A helical glutamate on the IS200-like transposase protein from Planctomycetia marks this binding site, taking a salt bridge and backbone hydrogen bonds from the starting antibody Fv. Leucines and further glutamates surround it. All structures and binding outcomes here are computed predictions, not assay measurements.

Target: MPRPPRADEAGGLYHALNRANMRAEIFRKPEDYEAFERILAEGLELCEVELYSYQLMPNHYHLVLRPLADGEMSRFMGWVGGTHTMRRG

Starting design: VH: QVQLVQSGAEVKKPGSSVKVSCKASGGSISDYYVSWVRQAPGQGLEWMGRIDPDSGNTNYAQKFQGRVTITADESTSTAYMELSSLRSEDTAVYYCASKDKDNIGRGNAFDIWGQGTMVTVSS VL: DIQMTQSPSSLSASVGDRVTITCRASQGIIRLFAWYQQKPGKAPKLLIYDATSLETGVPSRFSGSGSGTDFTFTISSLQPEDIATYYCQQLFRPPPTFGGGTKVEIK

Predicted starting complex, target first:
């Protein structure tokens, strides 16, 4: 039987998206997009992950990530999601 | 203020290995990510790899994968870079460079550099 | 790997001149970008981090600008002690690649 994929293994390439309400806007103004890019930059400083691409849409976002150590993608996504929520308000 | 102090110059023959040390004084090496950067005479800067001394996790540039080993010894606050199967084109100054893990919001730029270690590979 | 194209490779200017050096990244790197100064026989020294922020103790005649792919380093009034080679570096994704360097000389 195939083993369920393990999220967050070092070296794996993962497509991550936030699972928030897709009908609610999370980016309205250019400043909202720029603030999120700063959050990504801070996360890349704090966590051992590679960010290959990101796509920011008004109501959700997609990231393509490669963790460099076990658990780093979960750590990164937790930080990004938590920080974005705190800074929005 | 932490300082990075490197071991002295080395003259090596092709096919041998070199191990350069980088001692953190004035603090603990585990507070930093430590990278190794080399510079051939008259040339630019080339990143070789890094270590997180806490976890032992390493990341190497593809060019050096299989020839470079970066290690750290927390008890002596010293990082090491070993390069094997030396060739004449490995003649360079080798620097350790670091970024303080607690200095968030400044990116991962290298704010502390060792003095450099000249490694000459000649027959 | 992300390529950093730095220009020019060398320049010669008079004391007091404004000097401009550019780096272009092969893809967007946000502001994860630094500038270093290296004097002959010395280790590089961090001048600017996060594309625009001056490191402590760096004279205000040095500045950086840009984000995304296009970055500029400026010396507003070149001084004799600024003779050095300047390097840019992307810090977005390993390997954190350097530009080829710009050697600055006084006429």
């Amino acid at each position: 039987m195939p083993r369920p994929p393990r999220a967050d293994e070092a070296g794996g390439l993962y497509h991550a998206l936030n699972r928030a309400n897709m009908r609610a806007e999370i980016f309205r103004k250019p400043e909202d997009y720029e603030a999120f890019e700063r959050i990504l930059a801070e996360g890349l400083e704090l966590c051992e992950v590679e960010l290959y691409s990101y796509q920011l849409m008004p109501n959700h976002y997609h990231l393509v990530l490669r963790p460099l150590a076990d658990g780093e993608m979960s750590r990164f996504m937790g930080w990004v999601g938590g920080t974005h929520t705190m800074r929005r308000g | 203020q932490v300082q990075l102090v490197q071991s002295g110059a080395e003259v090596k023959k092709p096919g041998s290995s070199v191990k350069v040390s980088c001692k953190a004084s004035g603090g603990s090496i585990s507070d930093y990510y430590v990278s190794w950067v080399r510079q051939a005479p008259g040339q630019g800067l080339e990143w070789m790899g890094r270590i997180d001394p806490d976890s032992g996790n390493t990341n190497y540039a593809q060019k050096f994968q299989g020839r470079v080993t970066i290690t750290a010894d927390e008890s002596t606050s010293t990082a090491y870079m070993e390069l094997s199967s030396l060739r004449s084109e490995d003649t360079a100054v080798y620097y350790c460079a670091s970024k303080d893990k607690d200095n968030i919001g400044r990116g991962n730029a290298f704010d502390i550099w060792g003095q450099g270690t000249m490694v000459t590979v000649s027959s | 790997d992300i390529q950093m194209t730095q220009s020019p490779s060398s320049l010669s200017a008079s004391v007091g001149d404004r000097v401009t050096i550019t780096c272009r990244a092969s893809q967007g790197i946000i502001r994860l970008f630094a500038w270093y100064q290296q004097k002959p026989g010395k280790a590089p020294k961090l001048l600017i981090y996060d594309a625009t922020s001056l490191e402590t103790g760096v004279p205000s005649r040095f500045s950086g600008s840009g984000s995304g792919t296009d970055f500029t380093f400026t010396i507003s009034s070149l001084q004799p002690e600024d003779i050095a080679t300047y390097y840019c570096q992307q810090l977005f994704r390993p390997p954190p690649t350097f530009g080829g360097g710009t050697k600055v000389e006084i006429k």

Antibody residues carry H: (heavy) or L: (light) and are numbered sequentially along each chain. Target residues, including that glutamate, Glu45, have no prefix. Each candidate is built from and compared with the template, the best design so far.

## Candidate 1

The substitutions are H:Tyr33 to Phe, H:Ile104 to Pro, H:Asn108 to Leu and L:Arg93 to Lys. Originally, H:Tyr33 lacks steady contact, H:Ile104 rests on Leu46, and H:Asn108 grazes Leu44 and Glu45. L:Arg93 lies against Glu50 and Tyr52 and hydrogen-bonds to the Leu51 backbone. The candidate is predicted to bind far worse. No reliable complex emerges, leaving the cause unresolved.

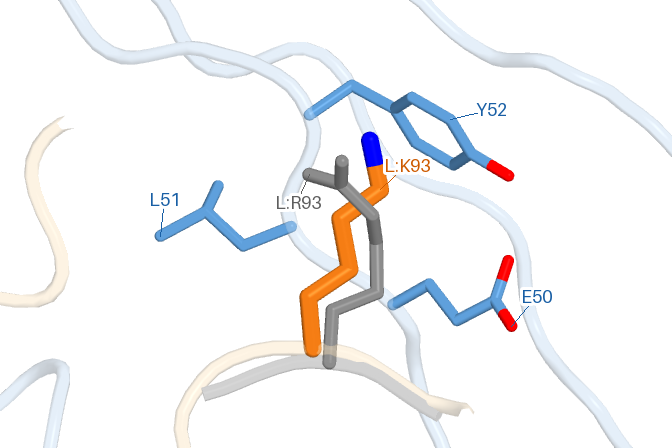
L:Arg93 to Lys on the template pose, with the old side chain gray, the new orange, and target Glu50, Leu51 and Tyr52 blue. These views use one predicted model apiece and draw its polar contacts as dashes; a bond that most other predictions lack is treated as absent in the text.

## Candidate 2

This candidate changes H:Asn57 to His, H:Phe110 to Leu, L:Pro94 to Ala and L:Pro95 to Ser. H:Asn57 brushes Glu48 and Ala69, L:Pro94 meets Glu50, and the others lack steady contacts. The set is predicted to improve binding and becomes the template.

H:His57 contacts Leu68 and hydrogen-bonds to its backbone. L:Ala94 bonds to Glu50, plausibly through the backbone NH that proline lacks, and the H:Arg106 backbone gains a bond to Glu45. L:Ser95 only skims Glu50, while H:Leu110 remains unengaged.

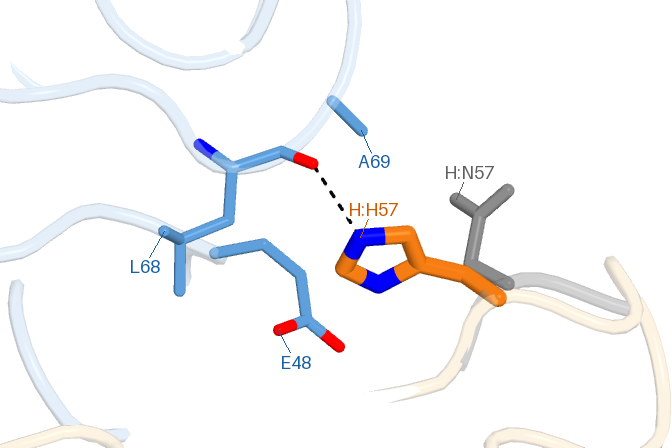
H:Asn57 to His beside Glu48, Leu68 and Ala69.

## Candidate 3

H:His57 to Phe, H:Ile104 to Leu and L:Leu32 to Ile alter contacts with Leu68, Leu46 and the Ala41/Leu44 patch, respectively; L:Thr52 to Ser lies outside the interface. Predicted binding is far worse, with no dependable pose. Phenylalanine cannot make histidine's hydrogen bond, though altered aliphatic branching may also matter.

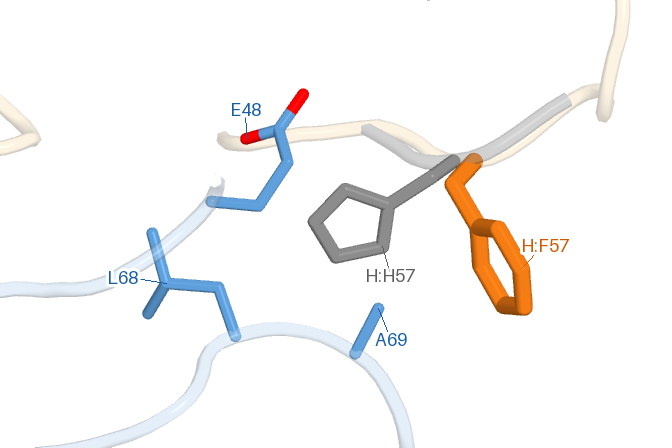
H:His57 to Phe on the template pose, near Glu48, Leu68 and Ala69.

## Candidate 4

H:Tyr33 to Phe accompanies H:Asn108 to Ala. The tyrosine grazes Glu48, and the asparagine Leu44 and Glu45. Together they are predicted to impair binding severely. H:Phe33 skims Glu45 and Glu48, H:Ala108 has no steady partner, and L:Leu32 loses Leu44. These small shifts do not readily explain the loss.

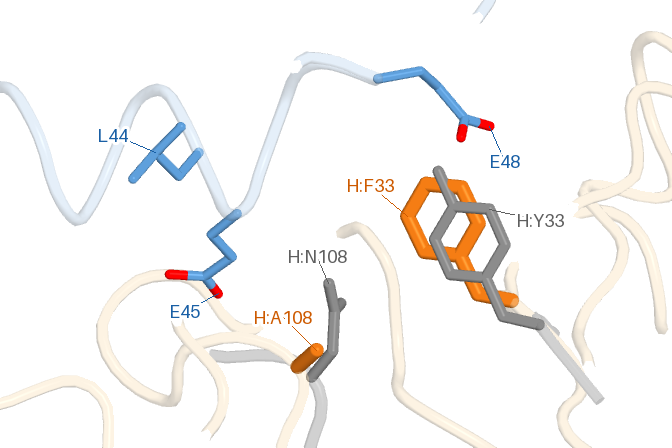
H:Tyr33 to Phe and H:Asn108 to Ala, with Leu44, Glu45 and Glu48.

## Candidate 5

H:His57 to Thr, L:Ile30 to Tyr and L:Ala94 to Met replace residues touching Leu68, Glu37/Ala41 and Glu50, respectively. The result is predicted to bind much worse and cannot be placed reliably. Threonine may fall short of Leu68, or the larger light-chain residues may crowd the interface.

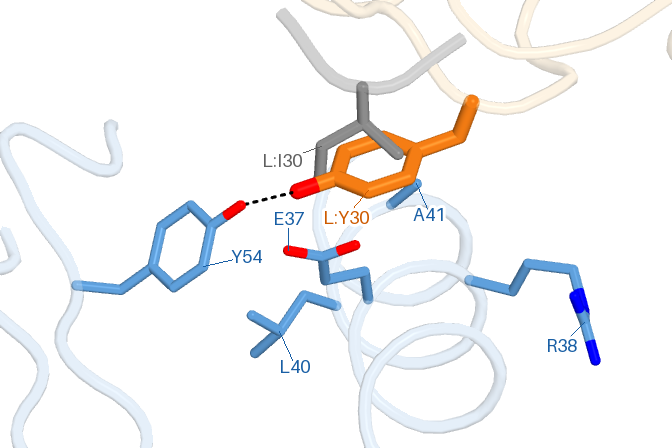
L:Ile30 to Tyr among Glu37, Arg38, Leu40, Ala41 and Tyr54.

## Candidate 6

H:Asn59 to Trp replaces a light contact with Glu48 and Leu68, and H:Gly107 to Arg changes a backbone partner of Glu45. The pair is predicted to impair binding. H:Trp59 leans on Leu68, and H:Arg107 keeps the Glu45 bond while adding packing and a bond to the Leu44 backbone. However, H:His57 loses Leu68 and H:Ile104 loses Leu46, suggesting that bulk displaces existing contacts.

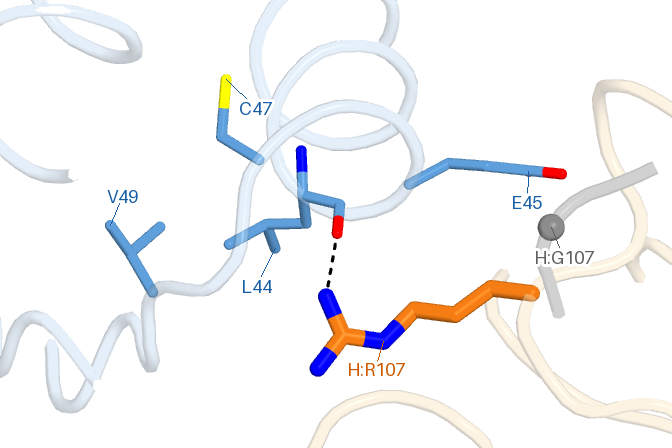
H:Gly107 to Arg near Leu44, Glu45, Cys47 and Val49.

## Candidate 7

H:Arg50 to Asn replaces a salt-bridge partner of Glu48, while L:Phe92 to Leu replaces a ring against Leu44 and Leu51. Far worse binding is predicted, without a credible pose. Lost charge pairing, reduced hydrophobic coverage or both could be responsible.

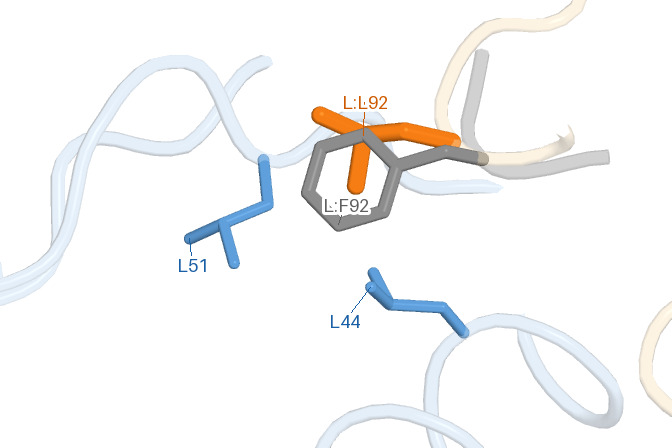
L:Phe92 to Leu beside Leu44 and Leu51.

## Candidate 8

The substitutions are H:His57 to Ile, H:Lys99 to Ser and L:Arg31 to Gln. The originals respectively bond to Leu68, pair with Glu45 and sit near the like-charged Arg38. This candidate is predicted to bind far worse, and its placement is uncertain. Losing a hydrogen bond and a salt bridge probably outweighs any relief of repulsion.

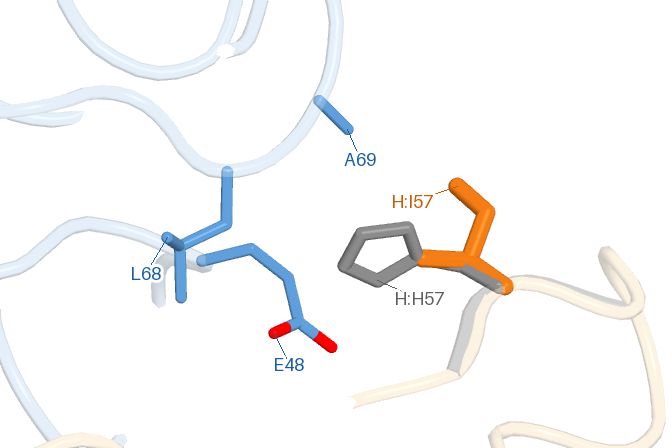
H:His57 to Ile on the template pose, with Glu48, Leu68 and Ala69.

## Candidate 9

H:Asp52 to Asn neutralizes an acid near Glu48, L:Phe92 to Met changes the Leu44/Leu51 contact, and L:Ala94 to Ser changes a Glu50 partner. Predicted binding is worse. H:Asn52 hydrogen-bonds to Glu48 and L:Ser94 adds a bond to Glu50, but L:Met92 reaches only Leu51. Losing the ring may outweigh these bonds and packing gained elsewhere.

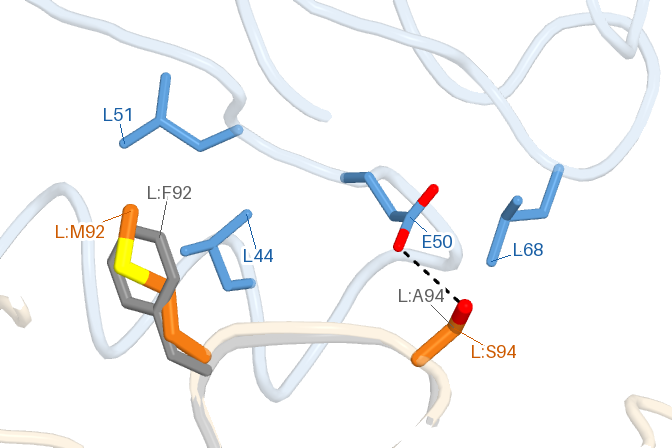
L:Ala94 to Ser and L:Phe92 to Met, with Leu44, Glu50, Leu51 and Leu68.

## Candidate 10

L:Ile30 to Tyr, L:Arg93 to Lys and L:Ala94 to Met affect contacts with Glu37/Ala41, Glu50/Leu51 and Glu50, respectively. They are predicted to impair binding greatly, yielding no trustworthy complex. Crowding is again possible, and lysine may not reproduce arginine's bond to Leu51.

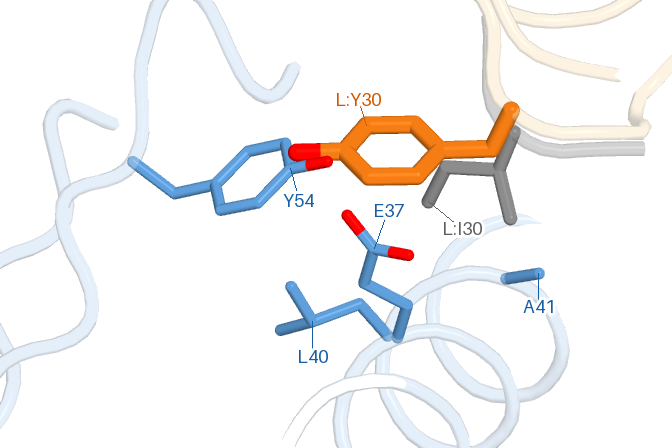
L:Ile30 to Tyr on the template pose, near Glu37, Leu40, Ala41 and Tyr54.

## Candidate 11

This candidate combines H:Tyr33 to Arg, H:Ile104 to Leu, H:Gly107 to His and L:Arg31 to Pro, at positions adjoining Glu48, Leu46, Glu45 and Arg38, respectively. It is predicted to bind much worse. No pose is convincing; removing glycine or introducing proline might distort the loops.

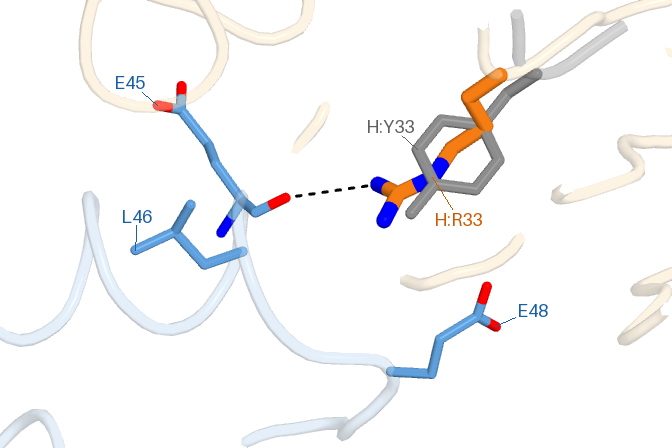
H:Tyr33 to Arg beside Glu45, Leu46 and Glu48.

## Candidate 12

H:Tyr33 to Leu and H:Asn59 to Asp alter marginal contacts around Glu48, while H:Gly105 to His and H:Gly107 to Ile replace backbone partners of Glu45. Binding is predicted to be far worse, with the pose unresolved. The loop may need glycine's flexibility, and the aspartate could repel Glu48.

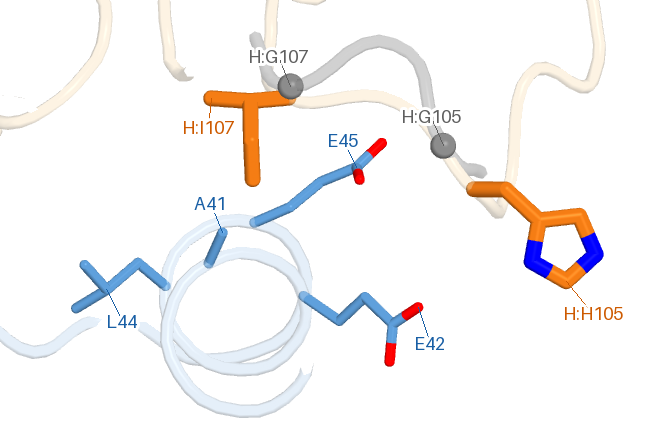
H:Gly107 to Ile and H:Gly105 to His on the template pose, with Ala41, Glu42, Leu44 and Glu45.

## Candidate 13

H:Asp52 to Asn, H:His57 to Arg and L:Phe92 to Tyr change residues facing Glu48, Leu68 and Leu44/Leu51, respectively. The candidate is predicted to bind better and becomes the template.

H:Asn52 hydrogen-bonds to Glu48, and H:Arg57 trades Leu68 for Ala69 and a Glu48 salt bridge. L:Tyr92 retains both leucines and bonds to the Leu51 backbone. Better charge matching and a ring bearing a hydroxyl plausibly share the credit.

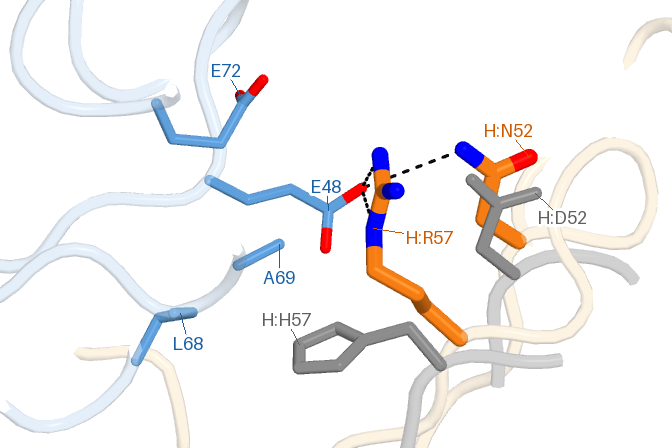
H:His57 to Arg and H:Asp52 to Asn, with Glu48, Leu68, Ala69 and Glu72.

## Candidate 14

H:Arg57 to Tyr replaces the partner of Glu48 and Ala69, and H:Asn108 to Lys a faint contact with Leu44 and Glu45. The pair is predicted to improve binding and is carried forward.

H:Tyr57 covers Glu48, Leu68 and Ala69 and restores the Leu68 backbone bond. H:Lys108 bonds to the Glu45 backbone, and H:Lys99 gains packing against Glu45. These gains apparently outweigh the lost salt bridges from H:Arg57 to Glu48 and L:Asp50 to Arg38.

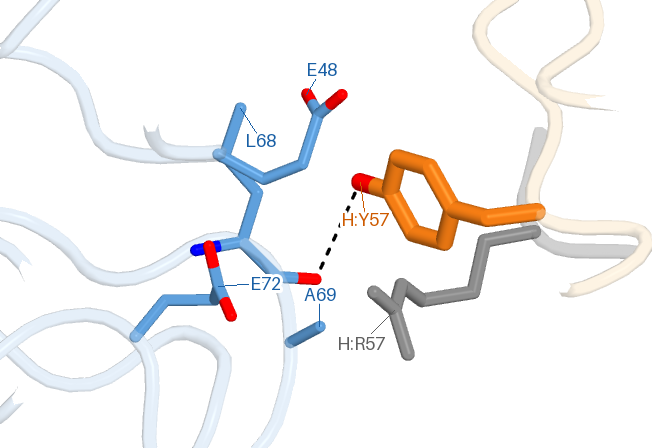
H:Arg57 to Tyr among Glu48, Leu68, Ala69 and Glu72.

## Candidate 15

The substitutions are H:Asn103 to Thr, H:Gly107 to Glu and L:Arg93 to Ser. H:Asn103 brushes Glu45, H:Gly107 bonds to it, and L:Arg93 engages Glu50 and Leu51. Much worse binding is predicted, without a reliable pose. The new glutamate may repel Glu45, and serine lacks arginine's reach.

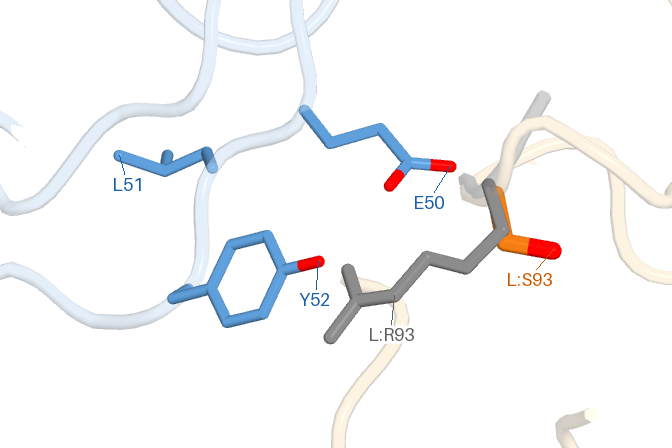
L:Arg93 to Ser on the template pose, beside Glu50, Leu51 and Tyr52.

## Candidate 16

H:Arg106 to Tyr changes a backbone partner of Glu45, L:Arg31 to Thr a neighbor of Arg38, and L:Leu32 to Phe the Ala41/Leu44 contact. The set is predicted to impair binding severely. Its placement is uncertain, but the added rings may fit poorly against the helix.

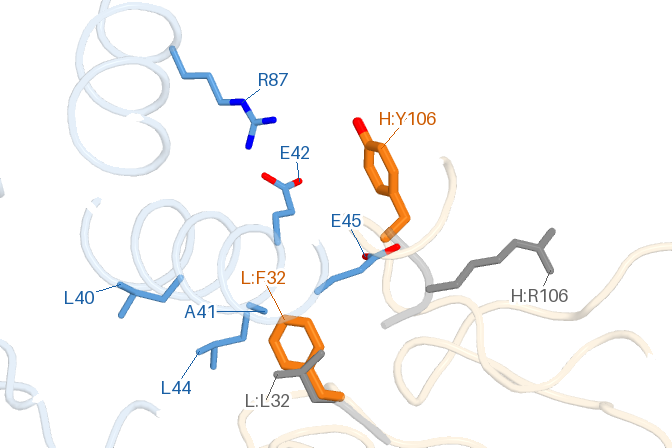
L:Leu32 to Phe and H:Arg106 to Tyr on the template pose, near Ala41, Leu44 and Glu45.

## Design guidance

Candidate 14 is the overall best, predicted to bind far better than the starting design. It carries H:Asn52, H:Tyr57, H:Lys108, H:Leu110, L:Tyr92, L:Ala94 and L:Ser95.

Final design: VH: QVQLVQSGAEVKKPGSSVKVSCKASGGSISDYYVSWVRQAPGQGLEWMGRINPDSGYTNYAQKFQGRVTITADESTSTAYMELSSLRSEDTAVYYCASKDKDNIGRGKALDIWGQGTMVTVSS VL: DIQMTQSPSSLSASVGDRVTITCRASQGIIRLFAWYQQKPGKAPKLLIYDATSLETGVPSRFSGSGSGTDFTFTISSLQPEDIATYYCQQLYRASPTFGGGTKVEIK

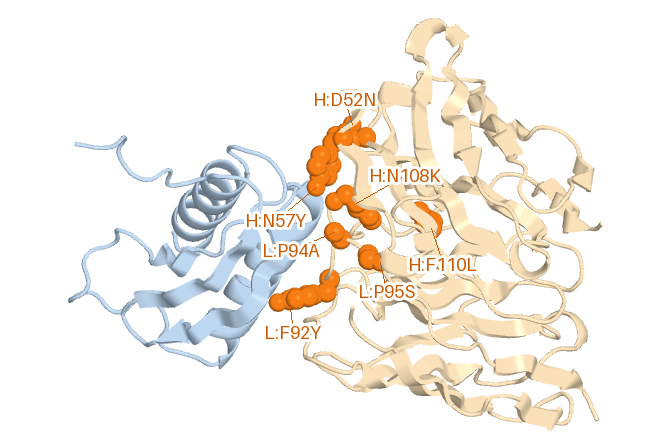
The final complex, with the target pale blue, the antibody pale orange and substituted side chains as orange spheres.

The predictions favor surrounding Glu45 with H:Lys99, H:Lys108 and the backbone of H:Gly105 through H:Gly107. Near Glu48, they favor neutral H:Asn52 and a long, hydrogen-bonding side chain such as H:Tyr57, which also reaches Leu68. H:Ile104, L:Leu32 and aromatic L:Tyr92 cover the leucines, while L:Arg93 and small L:Ala94 bond to the Glu50–Leu51 strand.

The predictions disfavor replacing those glycines, losing the L:Tyr92 ring, shortening L:Arg93, or adding bulk at L:Ile30, L:Leu32 and L:Ala94. Because every candidate combines substitutions, each positional preference remains an inference.